Interviewer: A tyrosine on one of the target's helices has several binder side chains gathered around it. The target is murein DD-endopeptidase MepH from Thermomonosporaceae, and its partner is an 87-residue minibinder.

Target sequence: MASAAAIGAGVLVAPQAVNAAPAATPQIRTVAATSTITSARRAKQRERADYAVRYAYKQIGDPYRYGAAGPGSWDCSGLAGGSWRKAGVKLPRTSQQLYRAVKYKVSWKGAVKGDLLFFYGGRTHVGIYVGKGYMIHAPSSGQRVKRIKLNSYYKRNFNGGVRPGY

Starting binder: GVARLFLRHLAREVGEREARRLLREAQRDQPDLFREARRIYRYSRRDFDLDDPEGREELFDPMAHFFEMLFGEYLRRRGGYDFRPVQ

Predicted structure:
């Protein structure tokens, strides 16, 4: 089923008028990632993105801990997903699940504040983009949540992004 | 190099003496993992200014990530180390 890319997802089309079509199949509108997003949904998404980013900033300094999803300690997907869950968006736990679950995909060039950026061949690392070439992430054991500048290394190792909250 | 970065990563969890012991053992026991770590280091370092202390700090983040991926299971088996958060 197409993602939350729009909602308009509550728009029902009339049943297939027709012939001997199977009765169990009302016309279900599959929502492409971006094609049916209303302006109201875009505004709500921006509010939630702003909240998620502000939340992530407040976690700077918290220790990294494998398997943690807050409060007080985080792994990479725990922080990225947790920031959006705090903003009211239900998201699954792991980096790979986050990528798969959010239908709205973004490119490196198209990233805006709030987007989740994934890295390396297995998408083993994720951070939350905070605009102006910066990302907040929980890096690894022995470190703390921090904001970093995204340089050519991160661009070269980028493996997709998503825009939650639609 | 890689050995210095790995030592720094380990020492945060177990102290410098134990970290040096584990490094020597890992170099002996897991030469293939060190070869892979050196390959990753060579590709990674070209994007950082290693003459600048800040650039060296910036490189440490991805290298620590890869040390965790490469060596985490080896280290857990040897002593139960799990790279806990800072104390």
């Amino acid at each position: 089923m197409a993602s939350a890319a729009a909602i308009g997802a509550g728009v029902l089309v009339a049943p297939q008028a027709v012939n001997a079509a199977p009765a169990a199949t009302p016309q279900i509108r599959t929502v492409a990632a971006t094609s049916t997003i209303t302006s109201a949904r875009r505004a709500k998404q921006r509010e939630r993105a702003d909240y998620a980013v502000r939340y992530a900033y407040k976690q700077i300094g918290d220790p990294y801990r494998y398997g943690a999803a807050g409060p007080g300690s985080w792994d990479c997907s725990g922080l990225a997903g947790g920031s959006w869950r705090k903003a009211g968006v239900k998201l699954p736990r792991t980096s790979q699940q986050l990528y798969r679950a959010v239908k709205y995909k973004v490119s490196w060039k198209g990233a805006v504040k709030g987007d989740l950026l994934f890295f390396y061949g297995g998408r083993t690392h994720v951070g939350i983009y905070v605009g102006k070439g910066y990302m907040i992430h929980a890096p690894s054991s022995g470190q703390r949540v921090k904001r970093i500048k995204l340089n050519s290394y991160y661009k070269r190792n980028f493996n997709g992004g998503v825009r939650p909250g639609y | 190099g890689v050995a210095r970065l790995f030592l720094r990563h380990l020492a945060r969890e177990v102290g410098e003496r134990e970290a040096r012991r584990l490094l020597r053992e890992a170099q002996r026991d897991q030469p293939d993992l060190f070869r892979e770590a050196r390959r990753i280091y060579r590709y990674s370092r070209r994007d950082f200014d290693l003459d600048d202390p800040e650039g060296r700090e910036e490189l440490f983040d991805p290298m620590a990530h890869f040390f965790e991926m490469l060596f985490g299971e080896y280290l857990r088996r040897r002593g139960g180390y799990d790279f806990r958060p800072v104390q």

What are the comparisons based on?

Designer: Every structure is computed, and every binding outcome is a prediction rather than a measurement.

Interviewer: What does Asp47Ala do in the binder's third helix?

Designer: It ranks lower than the start. Asp47 forms a salt bridge with target Arg156, hydrogen-bonds to Asn151 and Ser152, and rests against Tyr153. Alanine leaves no reliable pose, suggesting that the carboxylate helps anchor this helix.

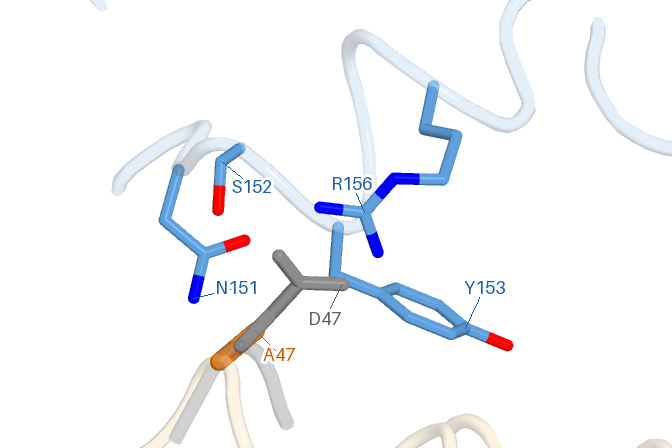
Asp47Ala is shown with the old side chain gray, the new one orange, and target Asn151, Ser152, Tyr153 and Arg156 blue. These views use one predicted model apiece and draw its polar contacts as dashes; the text counts only contacts that most of the models share.

Interviewer: And Met69Glu, in the fourth helix?

Designer: That swap is predicted to diminish binding. Methionine lies against target Thr124, whereas glutamate leaves the binder's placement uncertain. A charge probably suits this packing site poorly.

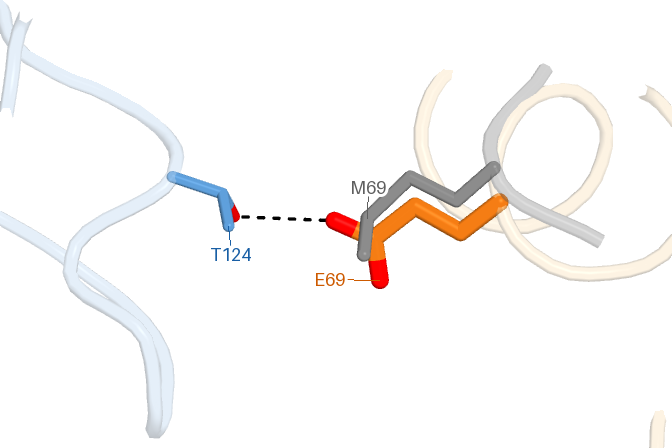
Met69Glu appears beside target Thr124.

Interviewer: What about Asp47Ile, Asp61Gly and Glu68Leu together?

Designer: The variant ranks lower, with no dependable pose. Besides Asp47, it removes two fourth-helix acids: Asp61, which pairs with target Lys146 and hydrogen-bonds to Gln143, and Glu68, which hydrogen-bonds to Ser141. Their separate costs are unknown.

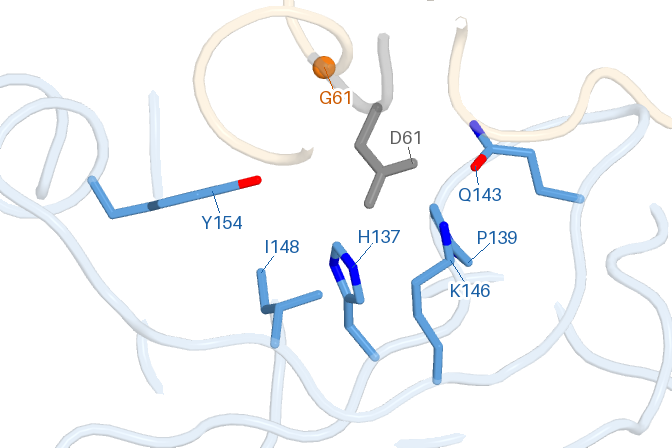
Asp61Gly is overlaid on the earlier pose near target Gln143 and Lys146.

Interviewer: How do Phe66His and Glu68Asp fare in the fourth helix?

Designer: They rank higher and become the baseline, the design to beat. Histidine keeps phenylalanine's contact with target Tyr120 and adds a hydrogen bond to Tyr153, while Asp68 still bonds to target Ser141. Binder Arg46 also stops crowding the like-charged target Arg156. A ring that both packs and bonds may help, but neither swap is isolated.

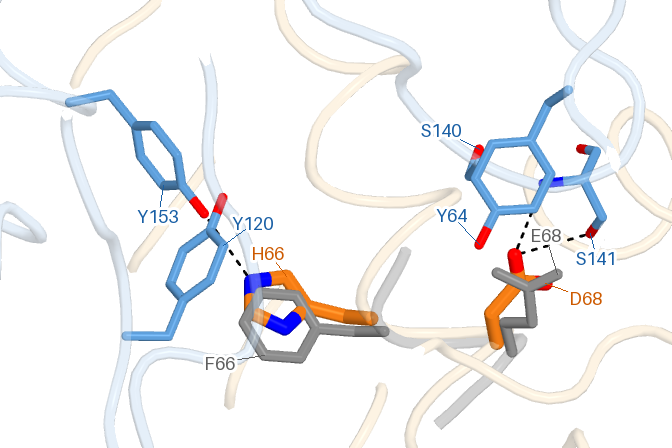
Phe66His and Glu68Asp appear with target Tyr120, Ser141 and Tyr153.

Interviewer: What about Asp47Ile with Arg84Val and Gln87Glu in the tail?

Designer: That variant is predicted to bind far worse. It removes the Asp47 salt bridge and alters residues that touch target Tyr66 and bond to the Ser95 backbone. No trustworthy pose shows which change matters.

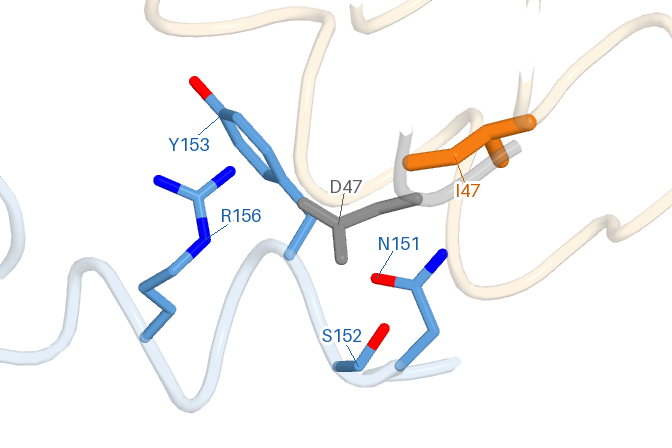
Asp47Ile is overlaid on the earlier pose near target Ser152, Tyr153 and Arg156.

Interviewer: And His65Gln alone?

Designer: It ranks far lower. From the fourth helix, His65 nestles against target Tyr120, Thr124 and His125 and hydrogen-bonds to Thr124. Glutamine can hydrogen-bond too, yet the docking becomes uncertain, so the flat ring probably matters.

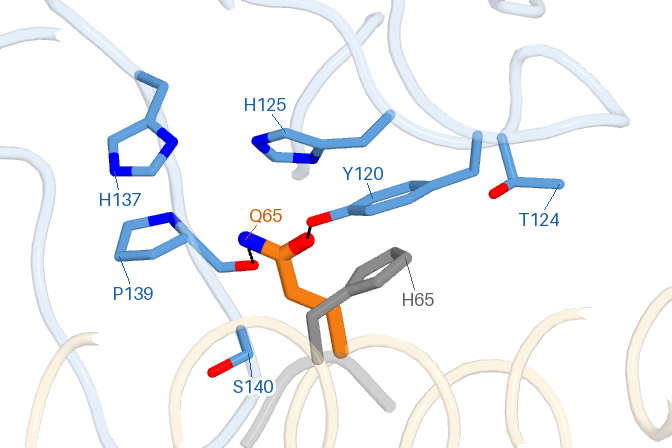
His65Gln appears among target Tyr120, Thr124 and His125.

Interviewer: How about Asp47Glu with Val86Phe?

Designer: The pair is predicted to diminish binding sharply, and yields no reliable pose. Glutamate keeps the charge facing target Arg156 but is longer, while phenylalanine adds bulk where the tail meets target Asp75. Either could spoil the fit.

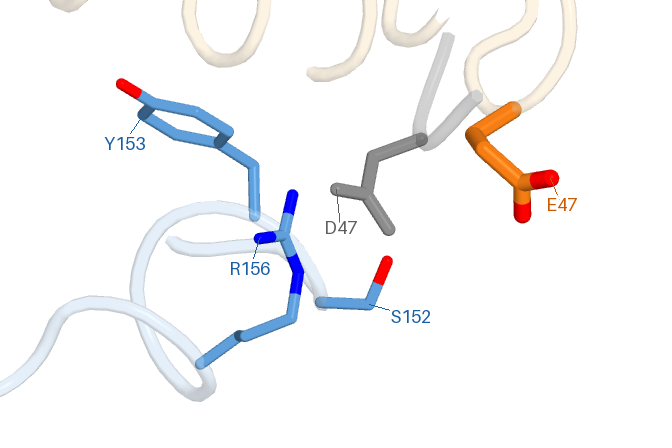
Asp47Glu is overlaid on the earlier pose beside target Ser152, Tyr153 and Arg156.

Interviewer: What happens with Asp47Arg?

Designer: This ranks far lower. The salt bridge gives way to a positive charge near target Arg156, which likely repels it. The binder shifts, gaining contacts with target Tyr120 but losing others, including the bond from its His66 to target Tyr153.

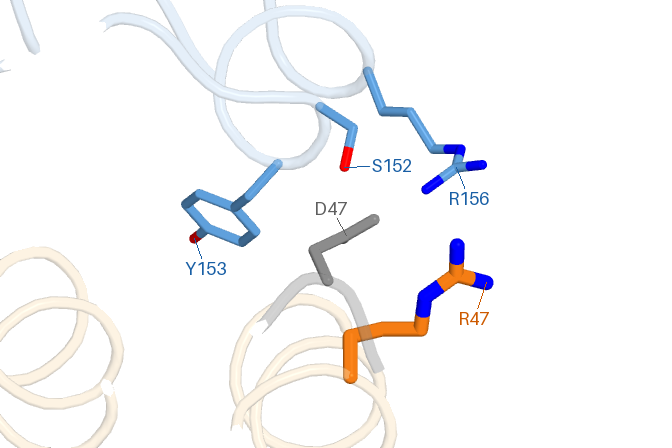
Asp47Arg appears with target Ser152, Tyr153 and Arg156.

Interviewer: And His65Gln, Met69Ser and Gln87Asn?

Designer: Together they are predicted to bind far worse, with no clear placement. Both side chains lying against target Thr124 change, as does the residue bonded to target Ser95. His65Gln is costly alone and may be explanation enough.

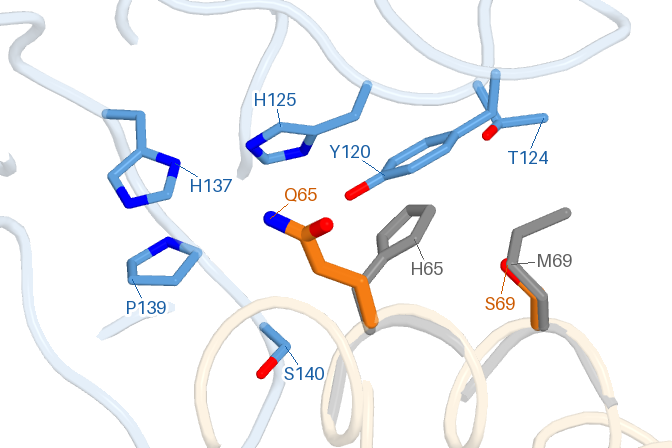
His65Gln and Met69Ser are overlaid on the earlier pose near target Tyr120, Thr124 and His125.

Interviewer: What of Tyr43Phe, Phe48Leu and Val86Ala?

Designer: That combination ranks far lower. In the baseline, third-helix Tyr43 only grazes target Arg156, loop residue Phe48 leans on target Tyr153, and Val86 meets target Asp75. Shrinking the latter two may loosen the packing, but the new pose is too uncertain to tell.

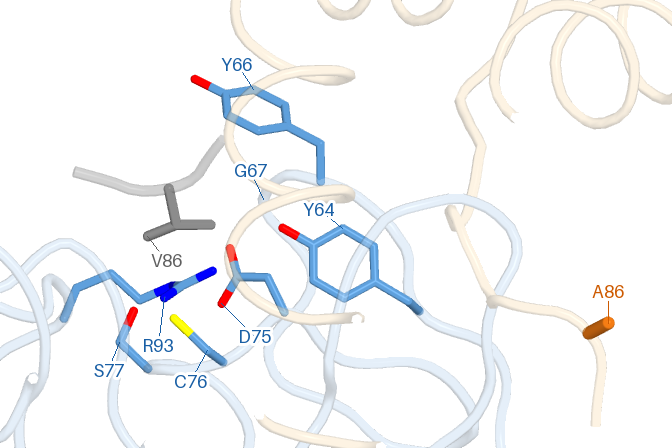
Val86Ala is overlaid on the earlier pose near target Tyr66, Asp75 and Arg93.

Interviewer: What does Gln87Leu do at the tail's tip?

Designer: It is predicted to boost binding and joins the baseline. The backbone hydrogen bond to target Ser95 disappears, and leucine finds no lasting partner. As the binder shifts, its Arg84 leaves target Tyr66 and its Arg46 approaches target Arg156 again. These contacts don't explain the gain.

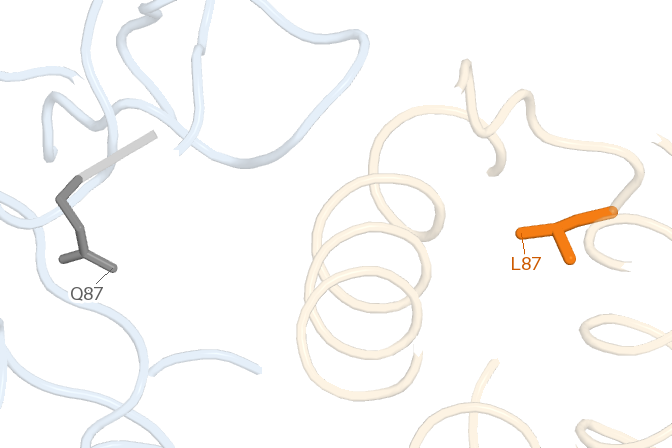
Gln87Leu is shown with the old binder overlaid on the new pose.

Interviewer: And Met69Val with Arg76Glu, both in the fourth helix?

Designer: They rank lower. Valine still touches target Thr124, while position 76 trades packing against target Tyr66 for a salt bridge to target Arg65 in a shifted pose. A new salt bridge doesn't guarantee a better design.

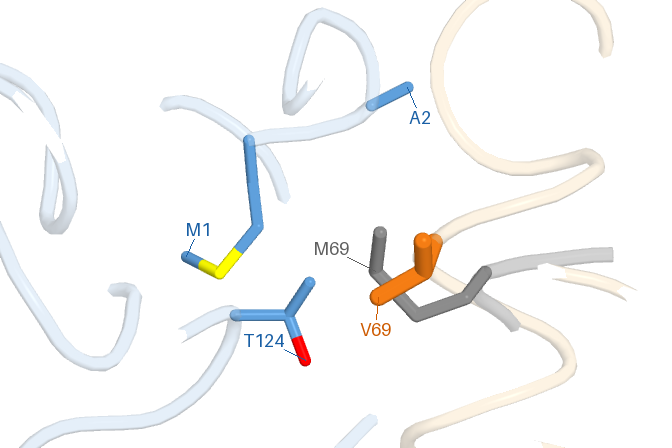
Met69Val appears with target Met1, Ala2 and Thr124.

Interviewer: How does Arg76Ala fare?

Designer: It is predicted to bind far worse. Alanine makes no steady contact, and the binder moves. Arginine's long, flat-ended cationic side chain plausibly suits the ring of target Tyr66, a contact neither replacement keeps.

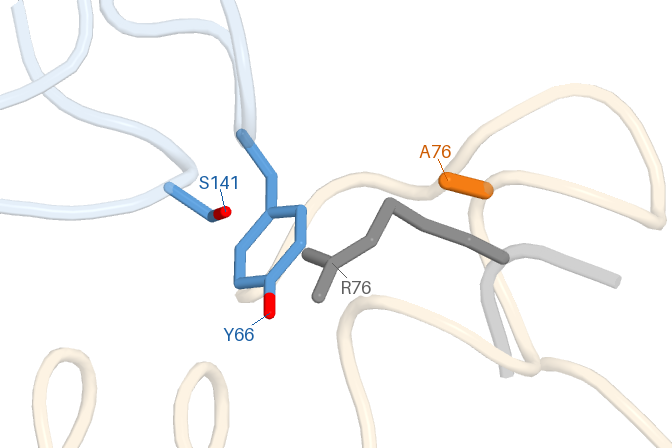
Arg76Ala appears with target Tyr66 and Ser141.

Interviewer: What about Ala64Thr, Asp68Glu and Tyr81Glu?

Designer: This variant ranks higher, and all three swaps enter the baseline. In the fourth helix, Ala64 only brushes target Ser140, whereas threonine sits against Ser140 and Ser141. Asp68 has just glancing contacts by this stage, and the longer glutamate restores a hydrogen bond to target Ser141. Loop position 81 has no steady partner either way. The pose also shifts, bonding the binder's Asp61 backbone to target Ser140 and bringing Val86 against Ser141. A closer fit to this serine loop may explain the gain, though no single swap can be credited.

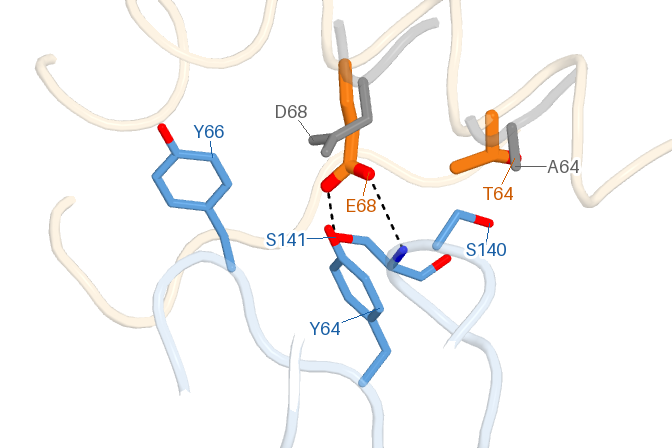
Ala64Thr and Asp68Glu appear with target Tyr64, Tyr66, Ser140 and Ser141.

Interviewer: And Ile40Lys, in the third helix?

Designer: The swap is predicted to diminish binding greatly. Isoleucine lies against target Tyr120 and Tyr153, while lysine offers only a backbone hydrogen bond to Tyr153. The binder moves, and its Glu36 loses target Tyr120 and Gly121. Those aromatic rings seem to prefer a hydrophobic neighbour here.

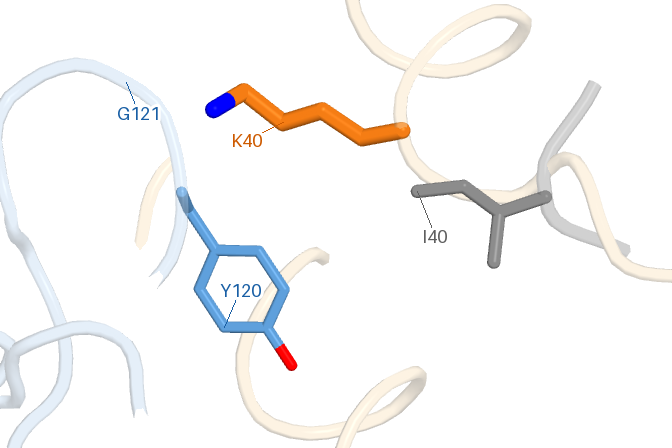
Ile40Lys appears near target Tyr120 and Gly121, with the old binder overlaid on the new pose.

Interviewer: How about Glu36Tyr with Val86Leu?

Designer: They rank far lower. Third-helix Glu36 touches target Tyr120 and bonds to the Gly121 backbone, while Val86 rests on target Ser141 and Gly142. Neither replacement holds a contact in the shifted pose, perhaps because larger side chains fit poorly.

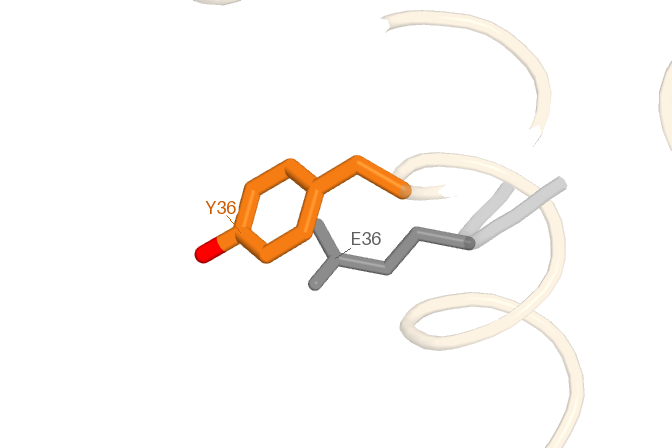
Glu36Tyr is shown with the old binder overlaid on the new pose.

Interviewer: And Glu36Tyr with His65Ser and Arg84Gln?

Designer: That variant is predicted to bind far worse and has no dependable pose. Arg84 only skims target Ser141, so the likelier causes are losing Glu36's bond to target Gly121 and the His65 ring beside target Thr124.

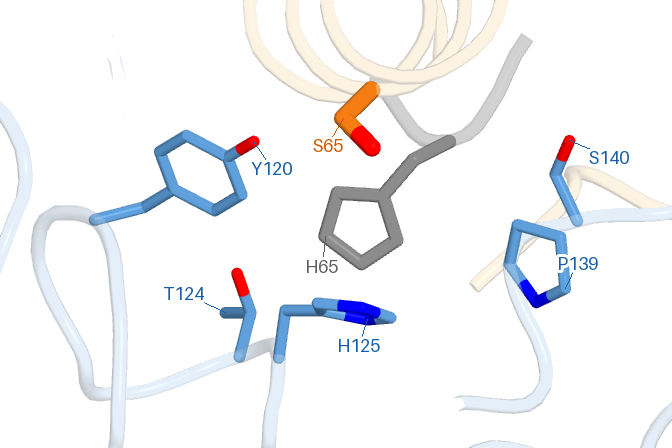
His65Ser appears among target Tyr120, Thr124 and His125.

Interviewer: Which design ranks highest overall?

Designer: The one carrying Ala64Thr, Phe66His, Tyr81Glu and Gln87Leu, with position 68 back at glutamate. It ranks far higher than the start, and its interface is predicted with confidence.

Final binder: GVARLFLRHLAREVGEREARRLLREAQRDQPDLFREARRIYRYSRRDFDLDDPEGREELFDPMTHHFEMLFGEYLRRRGGEDFRPVL

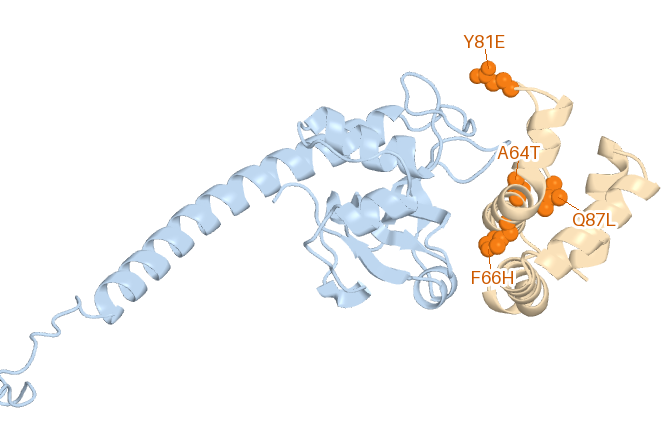
The whole final complex shows the target pale blue, the binder pale orange, and side chains that differ from the start as orange spheres.

Interviewer: So what does this target want from a binder?

Designer: The predictions favor close packing around target Tyr120 and Tyr153, supplied by the binder's hydrophobic Ile40, Phe48 and Pro62 and its His65 and His66 rings. Single swaps give the clearest support to isoleucine at 40, aspartate at 47 facing target Arg156, histidine at 65 and methionine at 69 against target Thr124, and arginine at 76 against target Tyr66.

With less certainty, since those swaps come in groups, they favor an acid at 36 for the target's Gly121 backbone, another at 61 for its Lys146, and Thr64, Glu68 and a compact Val86 along its serine loop. They argue against a positive charge at 40 or 47, an acid at 69, trimming Arg76, or giving up the ring at 65.